The surface that the binder covers is an exposed β-strand edge, flanked by helices that mix acidic and hydrophobic side chains. It belongs to a VRR-NUC domain-containing protein from Bifidobacteriaceae, and the binder is an 86-residue minibinder. All structures and effects described here come from computation, with nothing measured by experiment.

Target sequence: MAAVRENTVERRFNMLARRHGGLSLKWVSPGRLGVPDRLLFMPGGRLYLVELKRPGGKPRASQNAMFAKLETRGFHVWVVDDPDAFFDMIMGDGVG

Starting binder sequence: GIEEEVEVLDELTIEFTSRGVKKTSDQPEMRAGADEAMRGLGPIRTEVRSKDHVSKFTFRFASPEVAAKAKARLEALAPRLLAALQ

The predicted pose of the binder on its target:
Amino acid sequence: MAAVRENTVERRFNMLARRHGGLSLKWVSPGRLGVPDRLLFMPGGRLYLVELKRPGGKPRASQNAMFAKLETRGFHVWVVDDPDAFFDMIMGDGVG
Amino acid sequence: GIEEEVEVLDELTIEFTSRGVKKTSDQPEMRAGADEAMRGLGPIRTEVRSKDHVSKFTFRFASPEVAAKAKARLEALAPRLLAALQ
């Protein structure tokens, strides 16, 4: 069940990335655990570091340790179980 | 109806929760308002979670001063967002 739900979030994320002209690549760092799941390259030279989680999922301890290393160096880490809300946020529509 | 809450989780972390009759994915005005509130503040971690009619946006910042500013902006936006959703 957990694997099926995570695959659904990942598939939705990748489909939305393509719809918005972005490129979603799996981030693999051999010998290192805990990097975010995806590097998302959006038009305009925007890069997002994204950890995908099944609904209600939380980062594992090894992931939080790696995220802290990235964050200490000034990089923004996103943790997302709702790809639609994520893309709405980063694409923005100026309402407000 | 729809209720919004801003919560301080720790000195660096602010969480915005919206509870309503619709999923967060059906409330683009609320998502845009949260993004506007965070514009220029530079969070270092953002969590975007939704379950049923509860949406949570958790923002972590590099300093308590920026976190406090983010909290104030979100609290100022909540009444506007509620009015826009009605």

The binder's third strand runs along the target's edge, with backbone hydrogen bonds joining binder I44, T46 and V48 to target V77, V79 and D81. On one side lies the target helix carrying N64, F67 and E71. On the other, the target helix carrying A85, D88 and M89 faces the binder's first helix and fourth strand. Each mutant is built on and compared with the current lead, initially the starting binder.

A32Q/R45K changes a first-helix alanine that grazes target D93 and a third-strand arginine that hydrogen-bonds to target N64, rests against F67 and forms a salt bridge with E71. The pair is flagged for a large predicted loss of affinity. No reliable bound arrangement emerges. Lysine keeps the charge but lacks arginine's reach and flat guanidinium group, a plausible cause that cannot be separated here from A32Q.

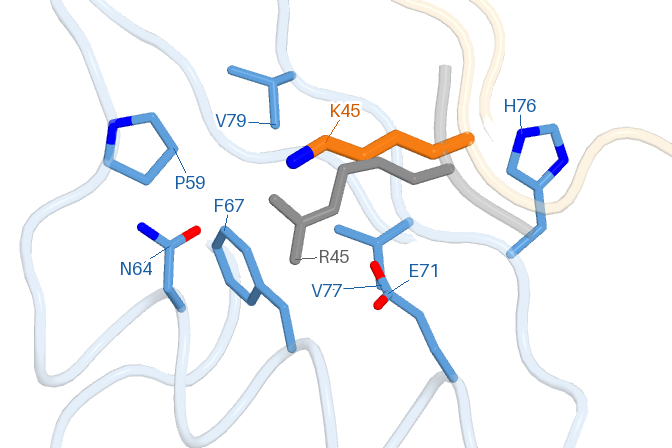
R45K overlaid on the lead's pose, with the old side chain gray, the new one orange, and target residues including N64, F67 and E71 blue. Each close-up shows one of several predicted models, with close polar atoms joined by dashes; some don't hold up in repeat predictions, and the text doesn't count them.

R45H replaces the same arginine, the partner of target N64, F67 and E71, with no accompanying substitution. Predicted binding goes down sharply, and the binder cannot be placed with confidence. Histidine is shorter and mostly uncharged, so it probably cannot span these residues or sustain the salt bridge.

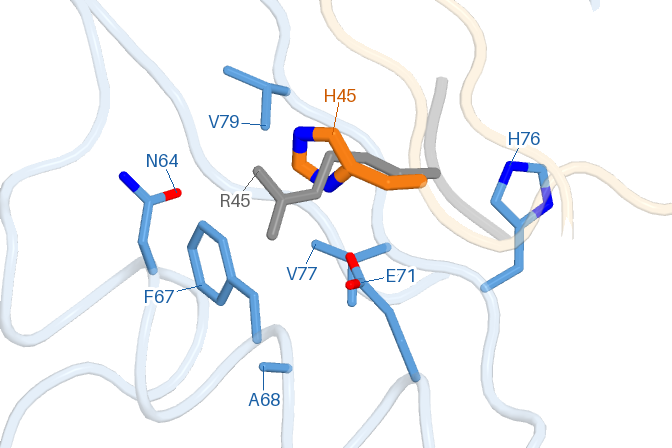
R45H overlaid on the lead's pose, near target N64, F67 and E71.

A34I enlarges a first-helix residue that has no consistent contact with the target. According to the structural model, it greatly increases binding, and the mutant becomes the current lead. I34 just reaches target M89. A branched hydrocarbon suits methionine's nonpolar side chain, although so light a contact hardly explains the size of the gain.

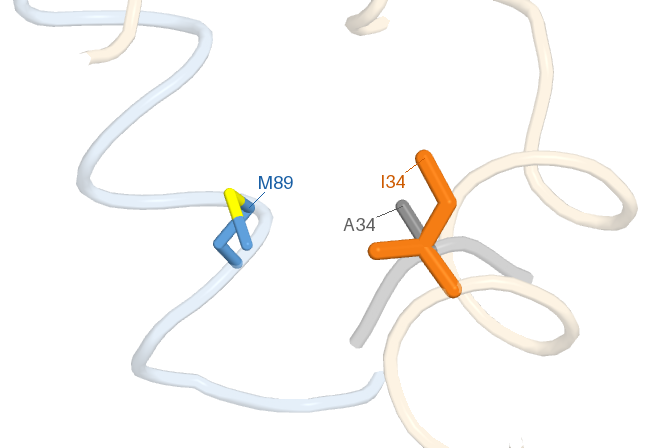
A34I beside target M89.

T24M/V48K alters a first-helix threonine that brushes target A85 and a third-strand valine that nestles against target W78 and A85 while its backbone pairs with V79 and D81. The prediction flags a large affinity loss, with no dependable complex. A charge forced into the valine's hydrophobic site is a likely cause, though T24M may contribute.

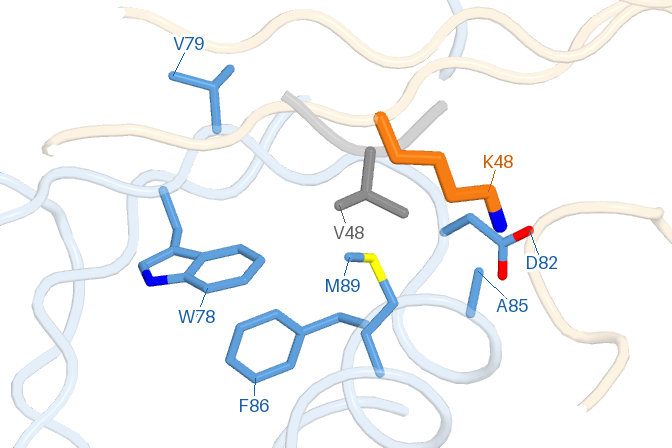
V48K overlaid on the lead's pose, among target W78, A85, F86 and M89.

P28R replaces a first-helix proline that makes no lasting target contact. Modelled binding goes down, and the current lead is unchanged. R28 forms a salt bridge with target D93, binder R31 gains contacts with target M89 and the D88 backbone, and binder R45 meets target V79. These added contacts do not explain the decline.

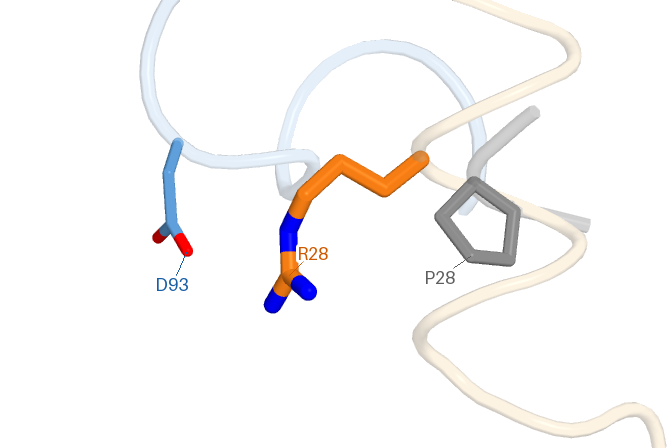
P28R near target D93, with the earlier binder overlaid on the new pose.

R31Y/R49K changes a first-helix arginine that lies against target D88 and a third-strand arginine that lies against target D81. In the structural model, the pair greatly decreases binding and leaves the binder's placement uncertain. Removing a positive charge beside D88 looks more disruptive than exchanging arginine for lysine, but neither substitution is tested alone.

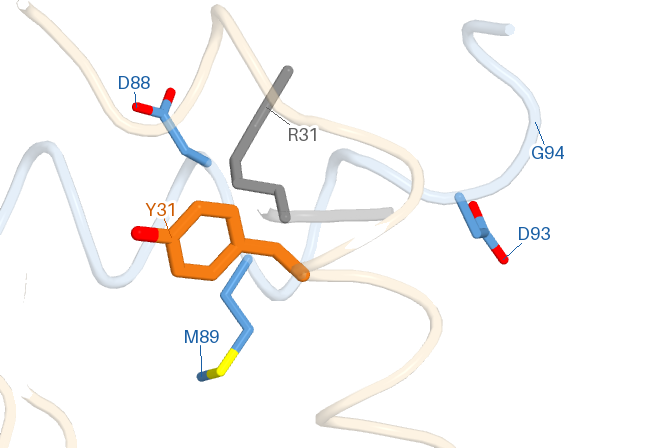
R31Y with target D88, M89, D93 and G94.

M30A/D35R changes two first-helix residues: M30 has no regular target contact, and D35 skims target M89 and G92. The pair is flagged for a predicted affinity gain and joins A34I in the current lead. R35 hydrogen-bonds to the backbone of target D88 and lies across M89 and G92, while binder I34 settles more firmly on M89. A30 stays out of the interface. Exchanging a negative charge for a long, positive side chain plausibly suits this acidic helix, although the gain can only be assigned to the pair.

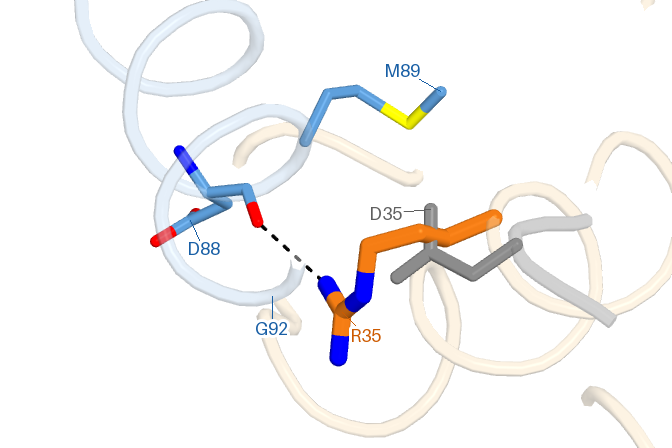
D35R with target D88, M89 and G92.

T46A trims a third-strand threonine that hydrogen-bonds to target H76, contacts W78 and pairs through its backbone with V77 and V79. Computed binding drops steeply, and no trustworthy pose remains. Alanine lacks both the hydroxyl and the β-branching that favors a strand, so side-chain contacts and backbone pairing may suffer together.

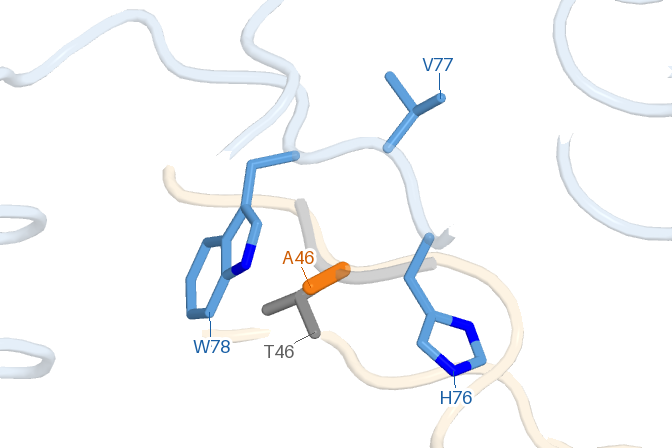
T46A opposite target H76, V77 and W78.

V48N puts an amide in place of the valine seated against target W78 and A85. According to the structural model, binding decreases greatly, with no well-defined complex. Asparagine is close to valine in size, which suggests that the position depends on hydrophobicity and strand preference.

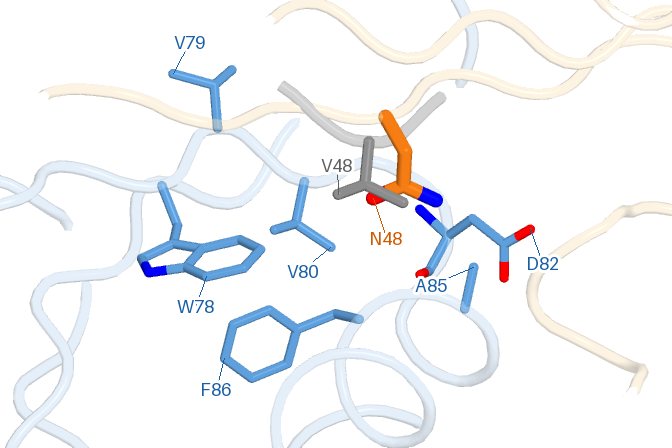
V48N overlaid on the lead's pose, near target W78, V80 and A85.

F57Y adds a hydroxyl to the fourth-strand ring that leans on target M89. The prediction marks it as roughly neutral for affinity, and it is not carried forward. Y57 still meets M89, so the ring probably supplies the contact while the hydroxyl adds little.

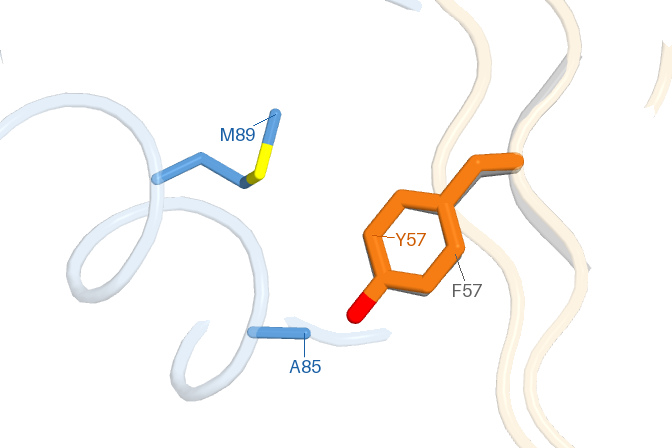
F57Y beside target A85 and M89.

S25Q lengthens a first-helix serine in marginal contact with target D84 and D88. Predicted binding stays about level, and the current lead keeps serine. Q25 finds no stable partner, while binder R39 gains a salt bridge with target D93. The serine's light contacts appear dispensable.

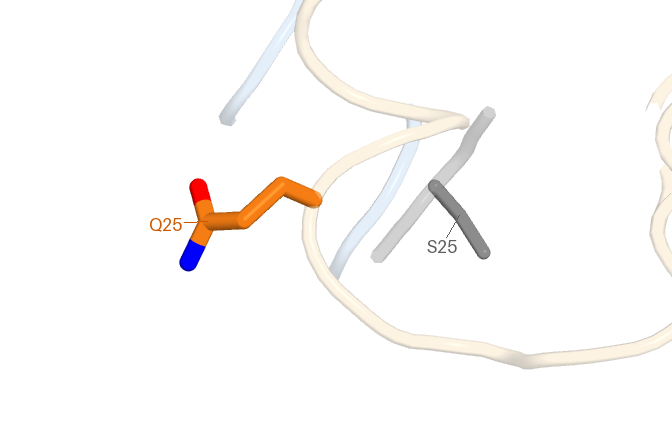
S25Q, with the earlier binder overlaid on the new pose.

P28R is now made on a lead that carries M30A/D35R, where the proline still has no persistent target contact. This time the structural model shows a large increase in binding, and the mutant becomes the current lead. R28 only grazes target D88, but binder R31 gains a salt bridge with target D82. Extra positive charge may suit this acidic patch, and removing proline may let the helix adjust. Since the same substitution was unfavorable earlier, any such benefit seems to depend on the neighboring residues.

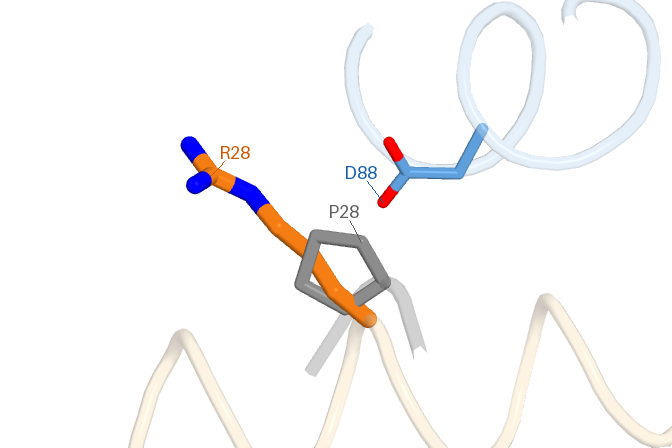
P28R beside target D88.

E11P changes a binder loop residue that does not consistently reach the target. It is flagged as making little difference to predicted affinity and is not kept. P11 likewise has no target partner, and the loop presumably tolerates its restricted backbone.

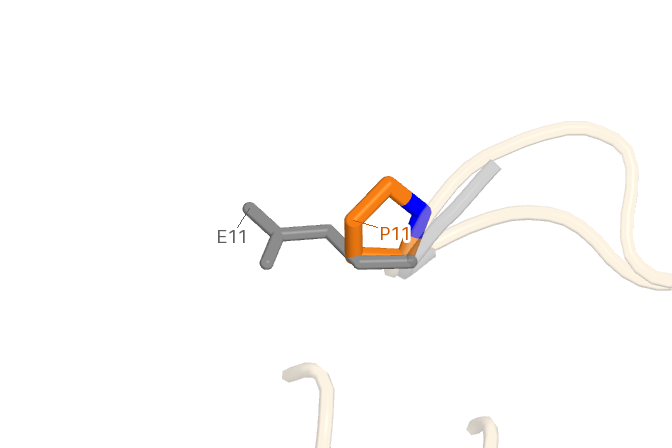
E11P in the binder, with no target residue close enough to draw.

I44Y/R45T changes adjacent third-strand residues. I44 sits against target E71 and pairs with the V77 backbone, while R45 engages target N64, F67, E71 and V77. Modelled binding goes far down. Y44 shifts to target H76, losing the V77 pairing, and T45 retains only the V77 contact. Binder R31 also loses its hold on target D82, A85 and D88, although binder F16 and R35 make new contacts with target M89, and binder P43 with target E71. The whole interface appears to shift, and either substitution could contribute.

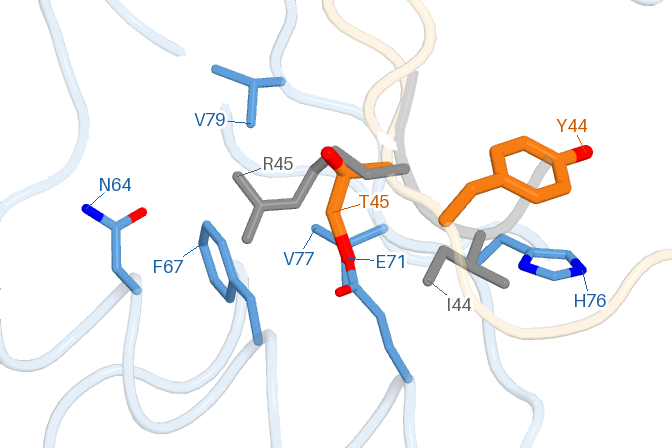
I44Y/R45T with target N64, F67, E71, H76 and V77.

I44H/F57Y replaces the isoleucine beside target E71 and the phenylalanine that now touches target A85 and M89. According to the structural model, the pair decreases binding. H44 keeps the E71 contact and V77 pairing, while Y57 keeps M89 but loses A85. Binder R28 and R31 gain packing against target D88 and M89, respectively. Histidine is the likelier cause because F57Y alone was about neutral, though that comparison used an earlier lead.

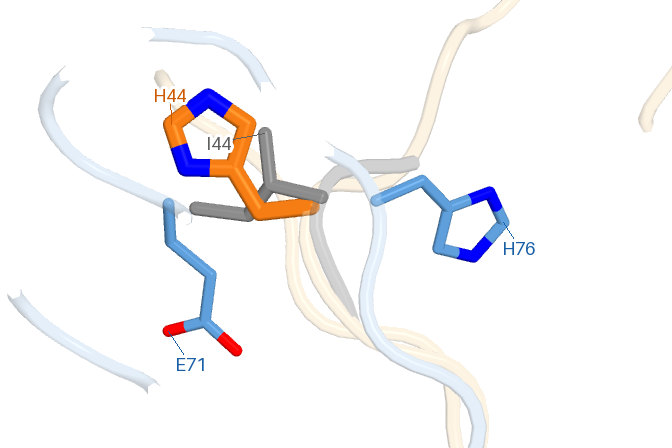
I44H beside target E71 and H76.

I44R changes only that isoleucine, with its side chain on target E71 and its backbone bonded to V77. The flag here is a large predicted affinity loss. R44 preserves those contacts and also reaches target G74, but forms no salt bridge with E71, and binder F57 loses target A85. These small differences do not fully explain the result. Isoleucine's compact, β-branched shape may help hold the strand in position.

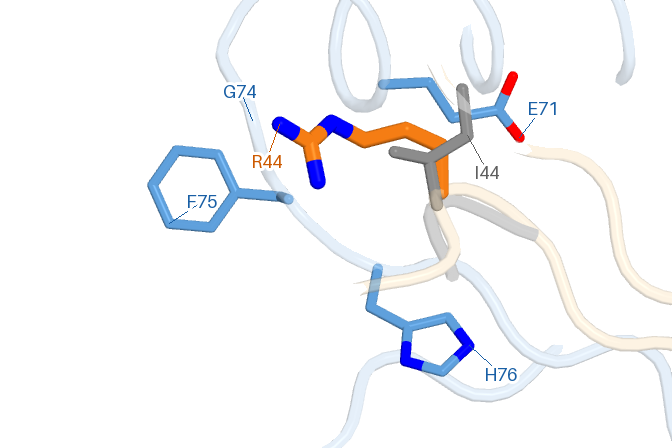
I44R with target E71, G74, F75 and H76.

S50E replaces a third-strand serine that hydrogen-bonds to target D82 and, through its backbone, to D81. Computed binding falls sharply. E50 keeps the backbone bond but loses the bond to D82 and brings its own carboxylate close to that aspartate. Repulsion in place of a hydrogen bond is the likely cost.

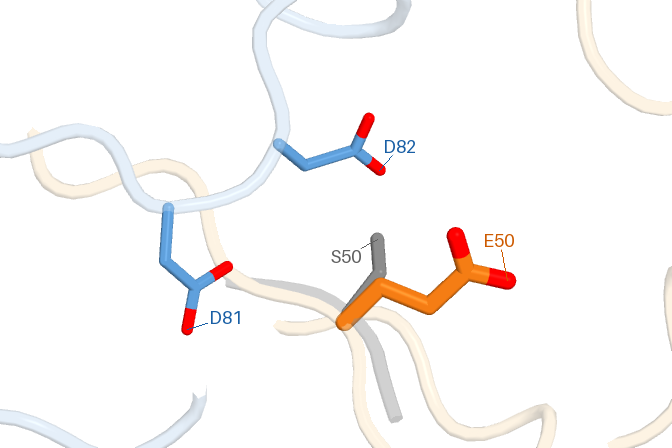
S50E beside target D81 and D82.

R35I/V48H replaces the helix arginine that contacts target D88, M89 and G92, along with the strand valine against target W78 and A85. The structural model gives a large decrease in binding and no reliable placement. Isoleucine cannot reproduce the arginine's hydrogen bond, and histidine puts a bulky polar ring into a hydrophobic site. The latter agrees with the other mutants at binder position 48, but the two effects are not separated.

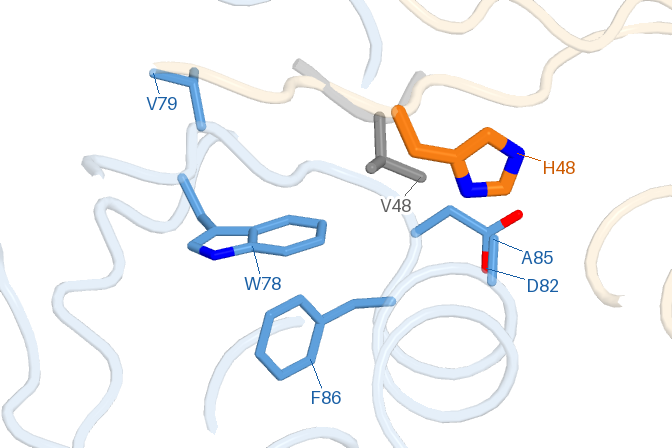
V48H overlaid on the lead's pose, near target W78, A85 and F86.

The best design overall carries P28R/M30A/A34I/D35R, all in the first helix, and is predicted to bind far better than the starting binder, with a confidently modelled interface.

Final binder sequence: GIEEEVEVLDELTIEFTSRGVKKTSDQREARAGIREAMRGLGPIRTEVRSKDHVSKFTFRFASPEVAAKAKARLEALAPRLLAALQ

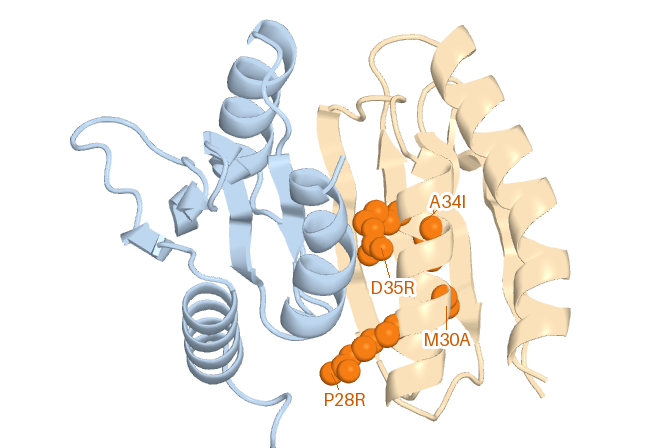
The final complex, with the target pale blue, the binder pale orange and the side chains of P28R/M30A/A34I/D35R as orange spheres.

Against this target, the predictions favor a binder strand paired with the backbone of target V77, V79 and D81, with closely matched side chains along it. On the binder, that means isoleucine at 44, arginine at 45 for target N64, F67 and E71, and threonine at 46 for target H76 and W78. It also means a compact hydrophobic valine at 48 for target W78 and A85, and a small hydrogen-bond donor, serine, at 50 for target D82.

Over the target's acidic helix, the predictions favor hydrophobic contact surrounded by positive charge. Binder I34, F57 and F59 gather around target M89, and tyrosine at 57 offers no advantage. Binder R31 bridges to target D82 and D88, R35 bonds to the D88 backbone, and arginine at binder position 28 helps once M30A/D35R is present. Binder positions 11 and 25 tolerate the substitutions tried. The changes to avoid, by these predictions, are bulkier or polar residues at binder position 44, shorter ones at 45, alanine at 46, polar or charged ones at 48, and a negative charge at 50.